The target is a phage Holliday junction resolvase from Bacillales incertae sedis, possibly a single domain of it. The site is a helix face and a neighboring strand, and the binder is an 83-residue helical miniprotein. All structures and binding effects described here come from computation, not from experiment.

Target sequence: MKTFAGTIRFFVEGVPVPKARPRVVRRPNGSAYAYTPKRTREWEELIAWVARQKIEKPFEGPVRMELTFFLPRPKNGKSPFPVHRFDADNLGKSAIDALNGVAVVDDGQIVELIIRKRYGDPAGVKIEIEAL

Starting binder: QSEDERDRRILEGMSKRILYRAFRSQVSFFRDNPKFRKALSDPEFQRENERLRKKRKSEISRSELIEALLKAARAMEKARRAQ

Computed backbone of the complex, before any changes:
């Protein structure tokens, strides 16, 4: 159903990187994940490249955007959801910035936005954009 | 400039890590647009894709990744123009 008229769906493989300051991010179990502007920039470049190949021209009107981030499961992690990894809004911000000018003319066009965090293999982001 | 020239310039600015992830992502597009399904069925693209997918990242050169990505972009462009 969502695979026709005005809907684009694709996946970008890679460990998602939030829009953030260059800081060390620590999880409660003691593991650490450092990210910097370089890693954020590279992640955004990847999203933009993949989007440019899948999307013929930017959507010009209002859109619904769904972003599902698949994070790698920690070795002994048993929680069903990644509640201790990156904020969903910061993950969404980096992806939206990457899609701005590529999938949409301007991110103000996003009138409905759904962001999900999940564990998944491979890690990545599923991007769905539907013209309204 | 041609889209191929622009695409090459973009890819040549990417690290091998990002090129590899772009390569891994290029066939994730499922059923959104029938014309792109035809591009994914291109025999040369399929043969090259299968050859490289059997290799580990360390076994694929940077230039092989760039060429594979350009072939995929050309296949997508060809599919967009087909009637």
């Amino acid at each position: 159903m969502k695979t026709f008229a005005g809907t684009i769906r694709f996946f970008v493989e890679g460990v998602p990187v939030p829009k953030a300051r260059p800081r060390v991010v620590r999880r409660p179990n003691g593991s650490a994940y450092a990210y910097t502007p370089k890693r954020t920039r590279e992640w955004e470049e990847l999203i933009a490249w993949v989007a440019r190949q899948k999307i013929e021209k930017p959507f010009e009107g209002p859109v619904r955007m769904e972003l599902t981030f698949f994070l790698p499961r920690p070795k002994n992690g048993k929680s069903p959801f990644p509640v201790h990894r990156f904020d969903a809004d910061n993950l969404g911000k980096s992806a939206i910035d990457a899609l701005n000018g590529v999938a949409v003319v301007d991110d103000g066009q996003i009138v409905e936005l759904i962001i999900r965090k999940r564990y998944g293999d491979p890690a990545g982001v599923k991007i769905e954009i539907e013209a309204l | 400039q041609s889209e191929d020239e622009r695409d090459r310039r973009i890819l040549e600015g990417m690290s091998k890590r990002i090129l590899y992830r772009a390569f891994r992502s290029q066939v994730s597009f499922f059923r959104d647009n029938p014309k792109f399904r035809k591009a994914l069925s291109d025999p040369e693209f399929q043969r090259e894709n299968e050859r490289l997918r059997k290799k580990r990242k360390s076994e694929i050169s940077r230039s092989e990744l760039i060429e594979a990505l350009l072939k995929a972009a050309r296949a997508m462009e060809k599919a967009r123009r087909a009637q």

The target helix presents nonpolar Leu46, Trp49 and Val50 among polar Glu42, Glu45, Arg52, Gln53 and Lys54, while the strand carries Glu13. Each mutant is built on the running best and compared with it.

What happens with I10P in the binder's helix 1 and R21T in helix 2?

Result: The pair is predicted to weaken binding. Ile10 rests against the target's Trp49, whereas Pro10 only grazes it. Thr21 trades arginine's contacts with target Gly14 and Leu46 for one with Glu13, and the binder shifts. Proline may distort the helix, though the two effects cannot be separated.

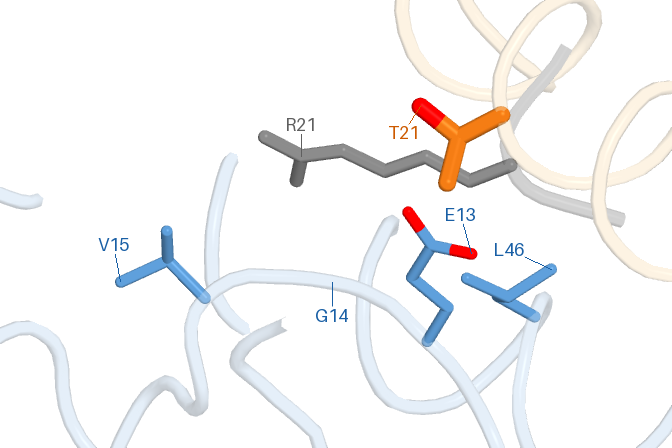
R21T beside target Glu13, Gly14 and Leu46, with the old side chain gray, the new one orange and target residues blue. In every panel, a dashed line is a polar contact in that particular model; only those that persist from model to model count as bonds in the text.

What does R21A do alone?

Result: It is predicted to improve binding, and becomes the running best. Ala21 keeps the contact with target Leu46 and gives up Gly14, while binder Gln26 and Met76 now reach target Lys54. A small, helix-friendly residue probably seats better against leucine than a long, charged one.

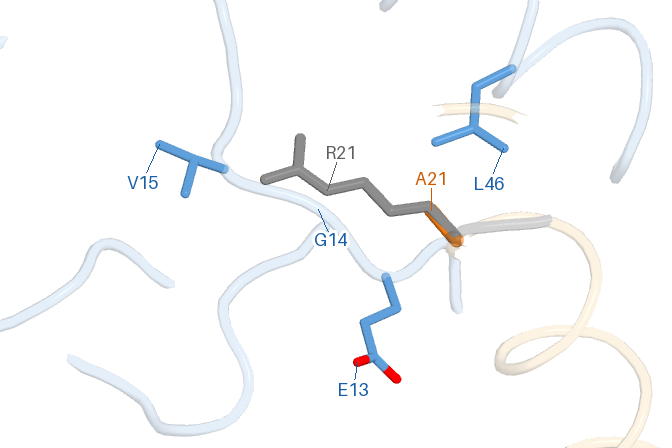
R21A with target Glu13, Gly14 and Leu46.

How does F29Q, in helix 2, fare?

Result: This replacement is computed to be unfavorable. Phe29 lies against target Phe10 and Lys54, but glutamine keeps only Phe10. Binder Gln26 and Met76 also lose Lys54, suggesting that the ring helps organize packing around the lysine's hydrocarbon stem.

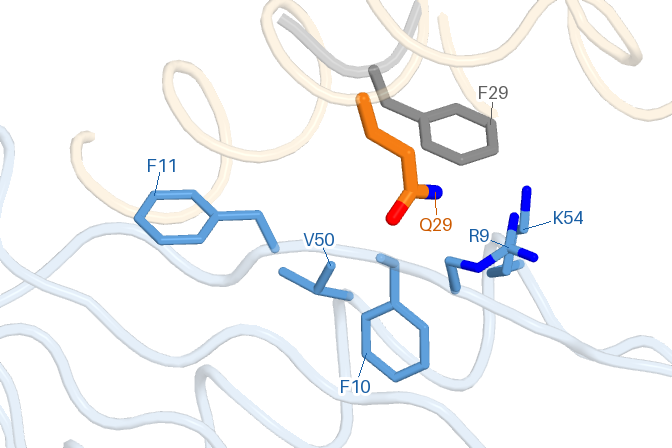
F29Q with target Phe10, Phe11 and Lys54.

What about M76E, in helix 5?

Result: The mutant is predicted to strengthen binding and is carried forward. Methionine simply touches target Lys54; glutamate forms a salt bridge with it and lies against target Gln53. Complementary charge is the likely benefit.

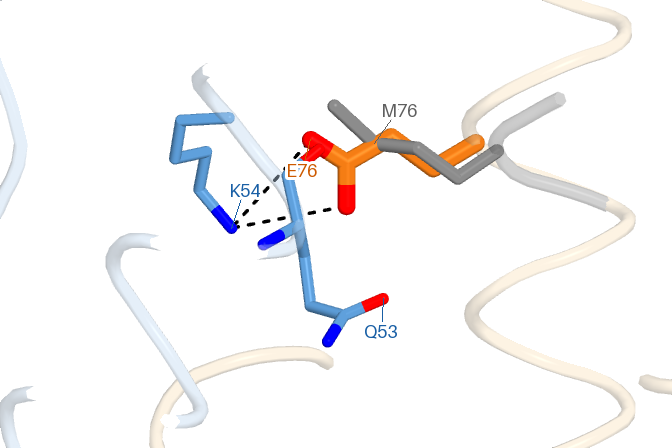
M76E with target Gln53 and Lys54.

What follows from R80K, in the same helix?

Result: Binding is predicted to weaken greatly. Arg80 hydrogen-bonds to the backbone of target Gln53 and forms a salt bridge with Glu56, while lysine only brushes Gln53. The charge is unchanged, so arginine's reach and multiple hydrogen-bond donors seem to matter.

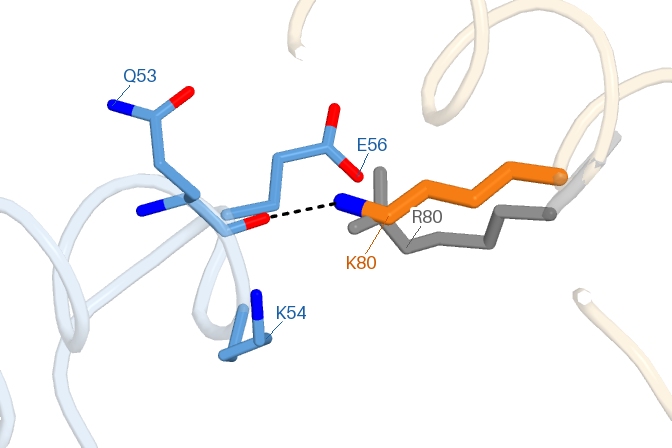
R80K with target Gln53, Lys54 and Glu56.

What do L11F in helix 1 and R24H in helix 2 do together?

Result: They are computed to be strongly unfavorable. Leu11 normally meets target Trp49 and Arg24 pairs with target Glu13, but the mutant yields no reliable bound arrangement. Crowding or a lost charge could be responsible, though there are no contacts to check.

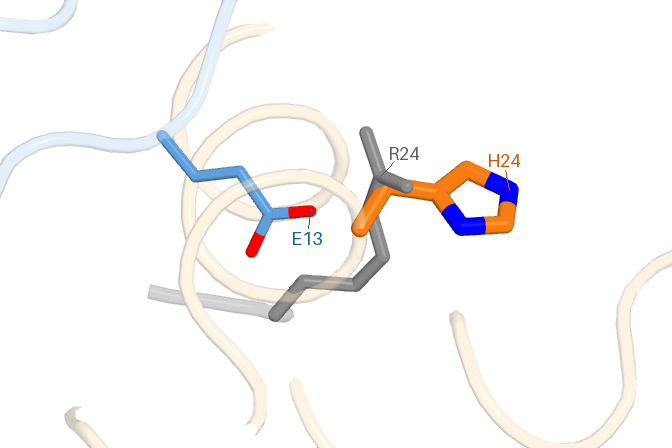
R24H near target Glu13, with the mutant laid onto the earlier design's pose.

How do I10R and L11M, both in helix 1, compare?

Result: This pair is predicted to impair binding severely. Both positions still touch target Trp49, but Arg10 also presses against target Arg52, and binder Glu76 loses target Gln53. Repulsion between the arginines is plausible, although Met11 may contribute.

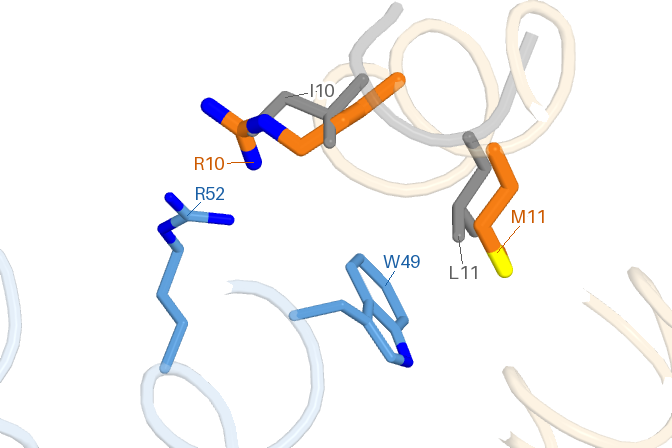
I10R and L11M with target Trp49 and Arg52.

What is the effect of R6E in helix 1 with S28R in helix 2?

Result: It is computed to be highly unfavorable. Glu6 removes a positive charge near target Arg52, which gains a salt bridge with binder Asp7. Ser28 only skims target Glu13, whereas Arg28 lies against target Phe11. These apparently helpful contacts do not explain the outcome.

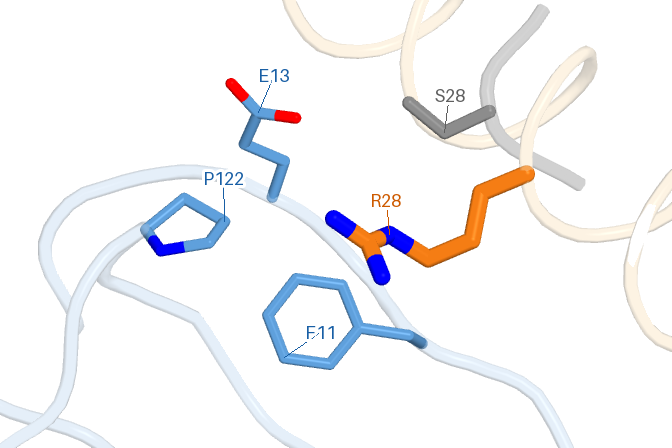
S28R with target Phe11, Glu13 and Pro122.

What does D7N do in helix 1?

Result: It is predicted to weaken binding. Asparagine removes a negative charge but sits against target Trp49 as aspartate does, so the contacts offer no explanation.

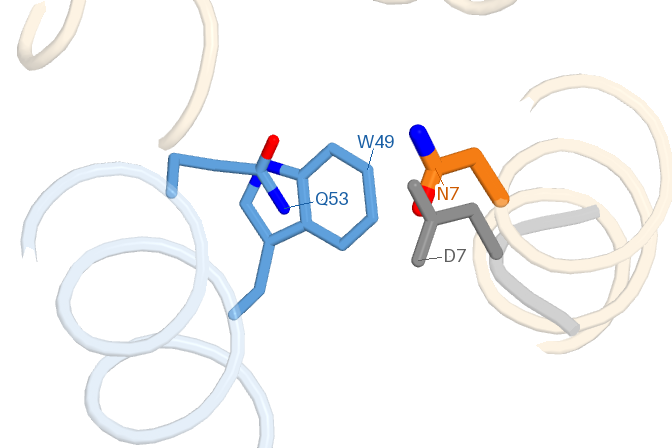
D7N with target Trp49 and Gln53.

And D7F at the same position?

Result: Phenylalanine is predicted to impair binding sharply. In place of aspartate's contact with target Trp49, there is no dependable model of the complex. The ring may be too bulky for this spot.

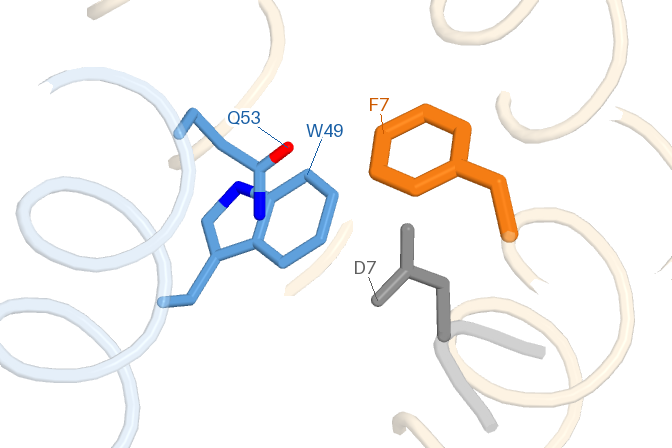
D7F with target Trp49 and Gln53.

What comes of I10V in helix 1 with A73R in helix 5?

Result: The combination is predicted to weaken binding substantially. The shorter Val10 hardly reaches target Trp49, and Arg73, like alanine, only grazes target Gln53. Binder Glu76 and Arg80 also lose packing against target Gln53 and Glu56, respectively. Either replacement could be at fault.

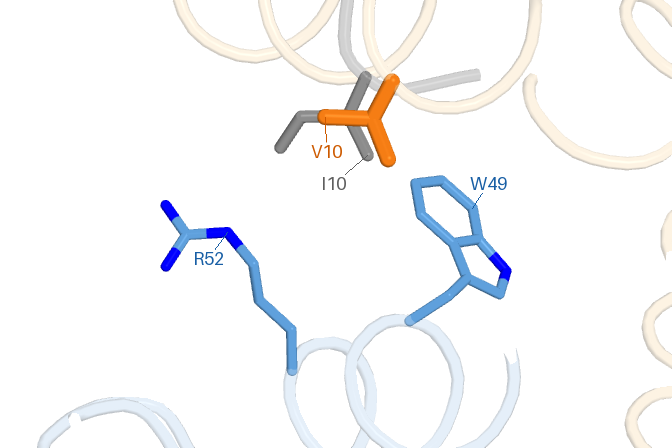
I10V with target Trp49 and Arg52.

What happens when D7N is combined with S25N in helix 2?

Result: Together they are predicted to improve binding, and both enter the running best. Asn7 stays against target Trp49. Asn25 preserves serine's hydrogen bond to the backbone of target Glu13 and adds packing against Glu13 and Val50, although binder Arg24 loses its salt bridge to Glu13. Since D7N alone is computed to be unfavorable, the gain probably comes from Asn25 filling more space, by itself or in concert with Asn7.

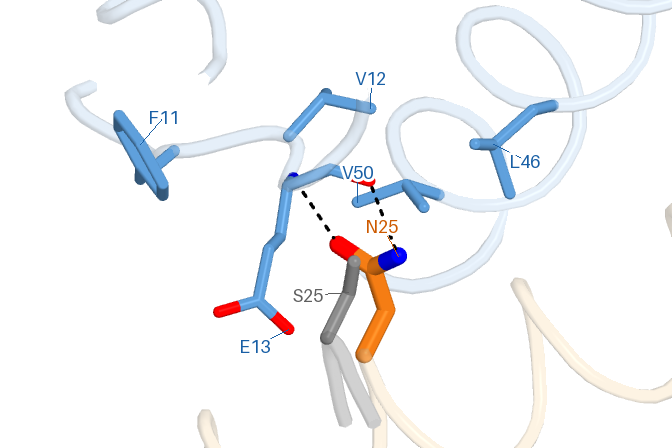
S25N with target Val12, Glu13 and Val50.

How do N7A in helix 1 and S15T in the following loop fare?

Result: They are computed to be very unfavorable. Ala7 loses target Trp49, and Thr15 touches target Glu42 without serine's hydrogen bond. The salt bridge from binder Glu76 to target Lys54 also disappears, though that from binder Arg24 to target Glu13 returns. Both replacements remove an interaction, so both may contribute.

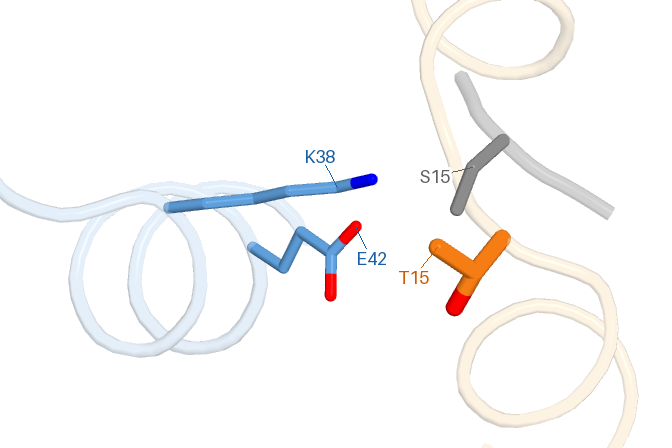
S15T with target Lys38 and Glu42.

What about L11A in helix 1 with I18V in helix 2?

Result: This mutant is predicted to strengthen binding and becomes the running best. Ala11 largely withdraws from target Trp49, while Val18 keeps isoleucine's contacts with target Glu42 and Leu46 and adds Glu45. Binder Ala22 and Leu69 now meet Trp49. The smaller side chains may let the helices settle closer, but neither can be credited alone.

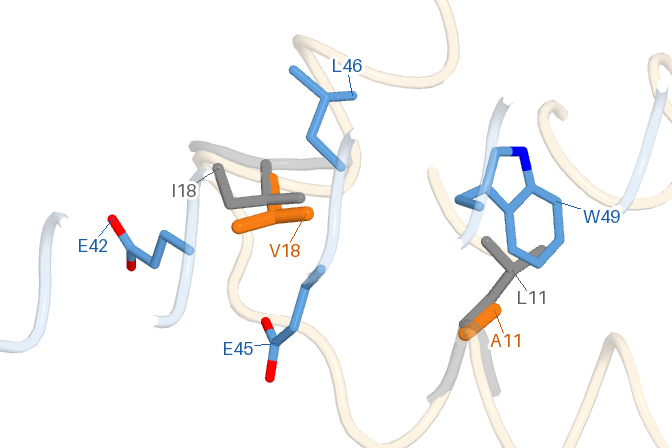
I18V and L11A with target Glu42, Glu45, Leu46 and Trp49.

What do M14V in the loop and L70Y in helix 5 do?

Result: A large weakening of binding is predicted. Met14 lies on target Trp49, whereas Val14 meets target Glu45 instead. Leu70 brushes Trp49, and Tyr70 finds no consistent partner. Binder Asn7 and Glu76 lose their contacts too. Methionine's flexible reach may be needed, though tyrosine could also be disruptive.

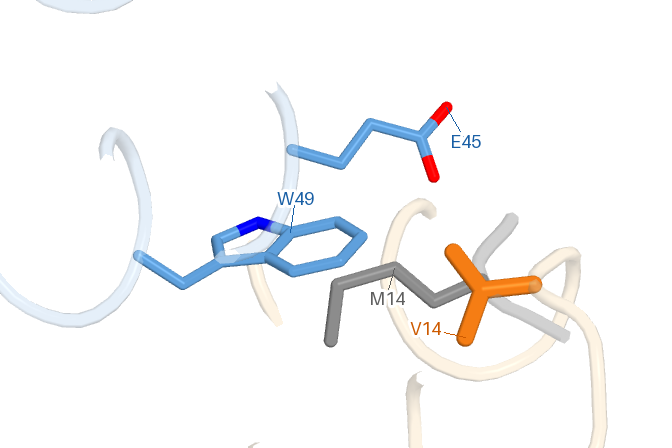
M14V with target Glu45 and Trp49.

What is the effect of A22I, in helix 2?

Result: It is predicted to impair binding heavily. Ala22 touches target Trp49, and isoleucine adds target Leu46, but binder Val18 loses both Glu45 and Leu46 of the target. The branched side chain probably wedges the surfaces apart.

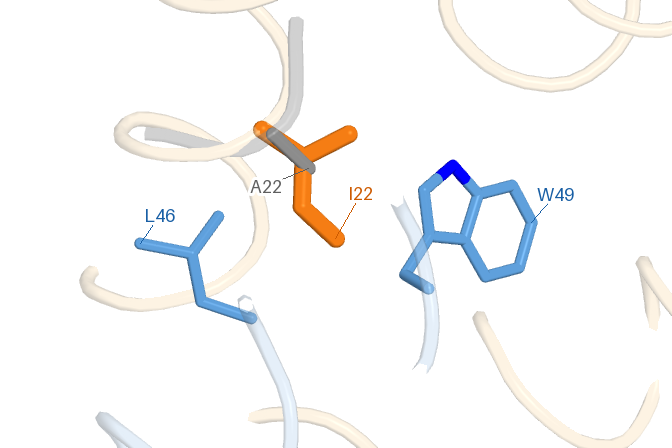
A22I with target Leu46 and Trp49.

The overall best design carries D7N, L11A, I18V, R21A, S25N and M76E. It is predicted to bind far better than the starting design, with a confidently modelled interface.

Final binder: QSEDERNRRIAEGMSKRVLYAAFRNQVSFFRDNPKFRKALSDPEFQRENERLRKKRKSEISRSELIEALLKAARAEEKARRAQ

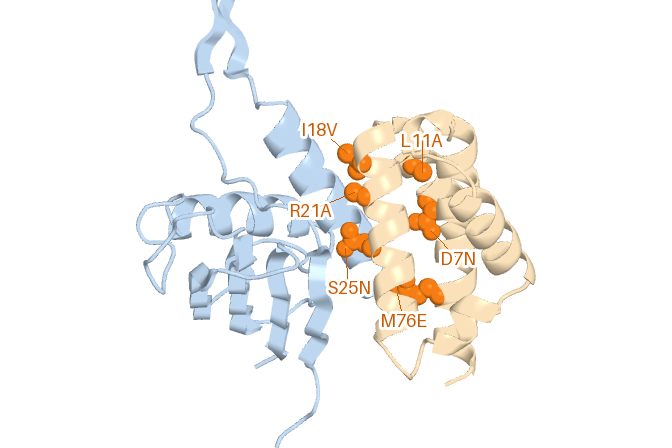
The whole final complex, with the target pale blue, the binder pale orange and side chains that differ from the start shown as orange spheres.

The predictions favor a binder that surrounds target Trp49 with closely fitted side chains: Asn7, Ile10, Met14, Ala22 and Leu69, with a hydrogen bond from Gln26. Against the target's Leu46 and Trp49 face, they favor small nonpolar residues at binder positions 21 and 22, and Ala11 paired with Val18. Around this core, binder Ser15 and Arg17 engage target Glu42, Asn25 bonds to the Glu13 backbone, Phe29 and Glu76 supply a ring and a negative charge for Lys54, and Arg80 reaches the Gln53 backbone.

The predictions disfavor bulky side chains at binder positions 7 and 22, glutamine at 29 and lysine at 80. With less certainty, because the evidence comes from paired replacements, they also argue against proline, valine or arginine at 10, threonine at 15 and valine at 14.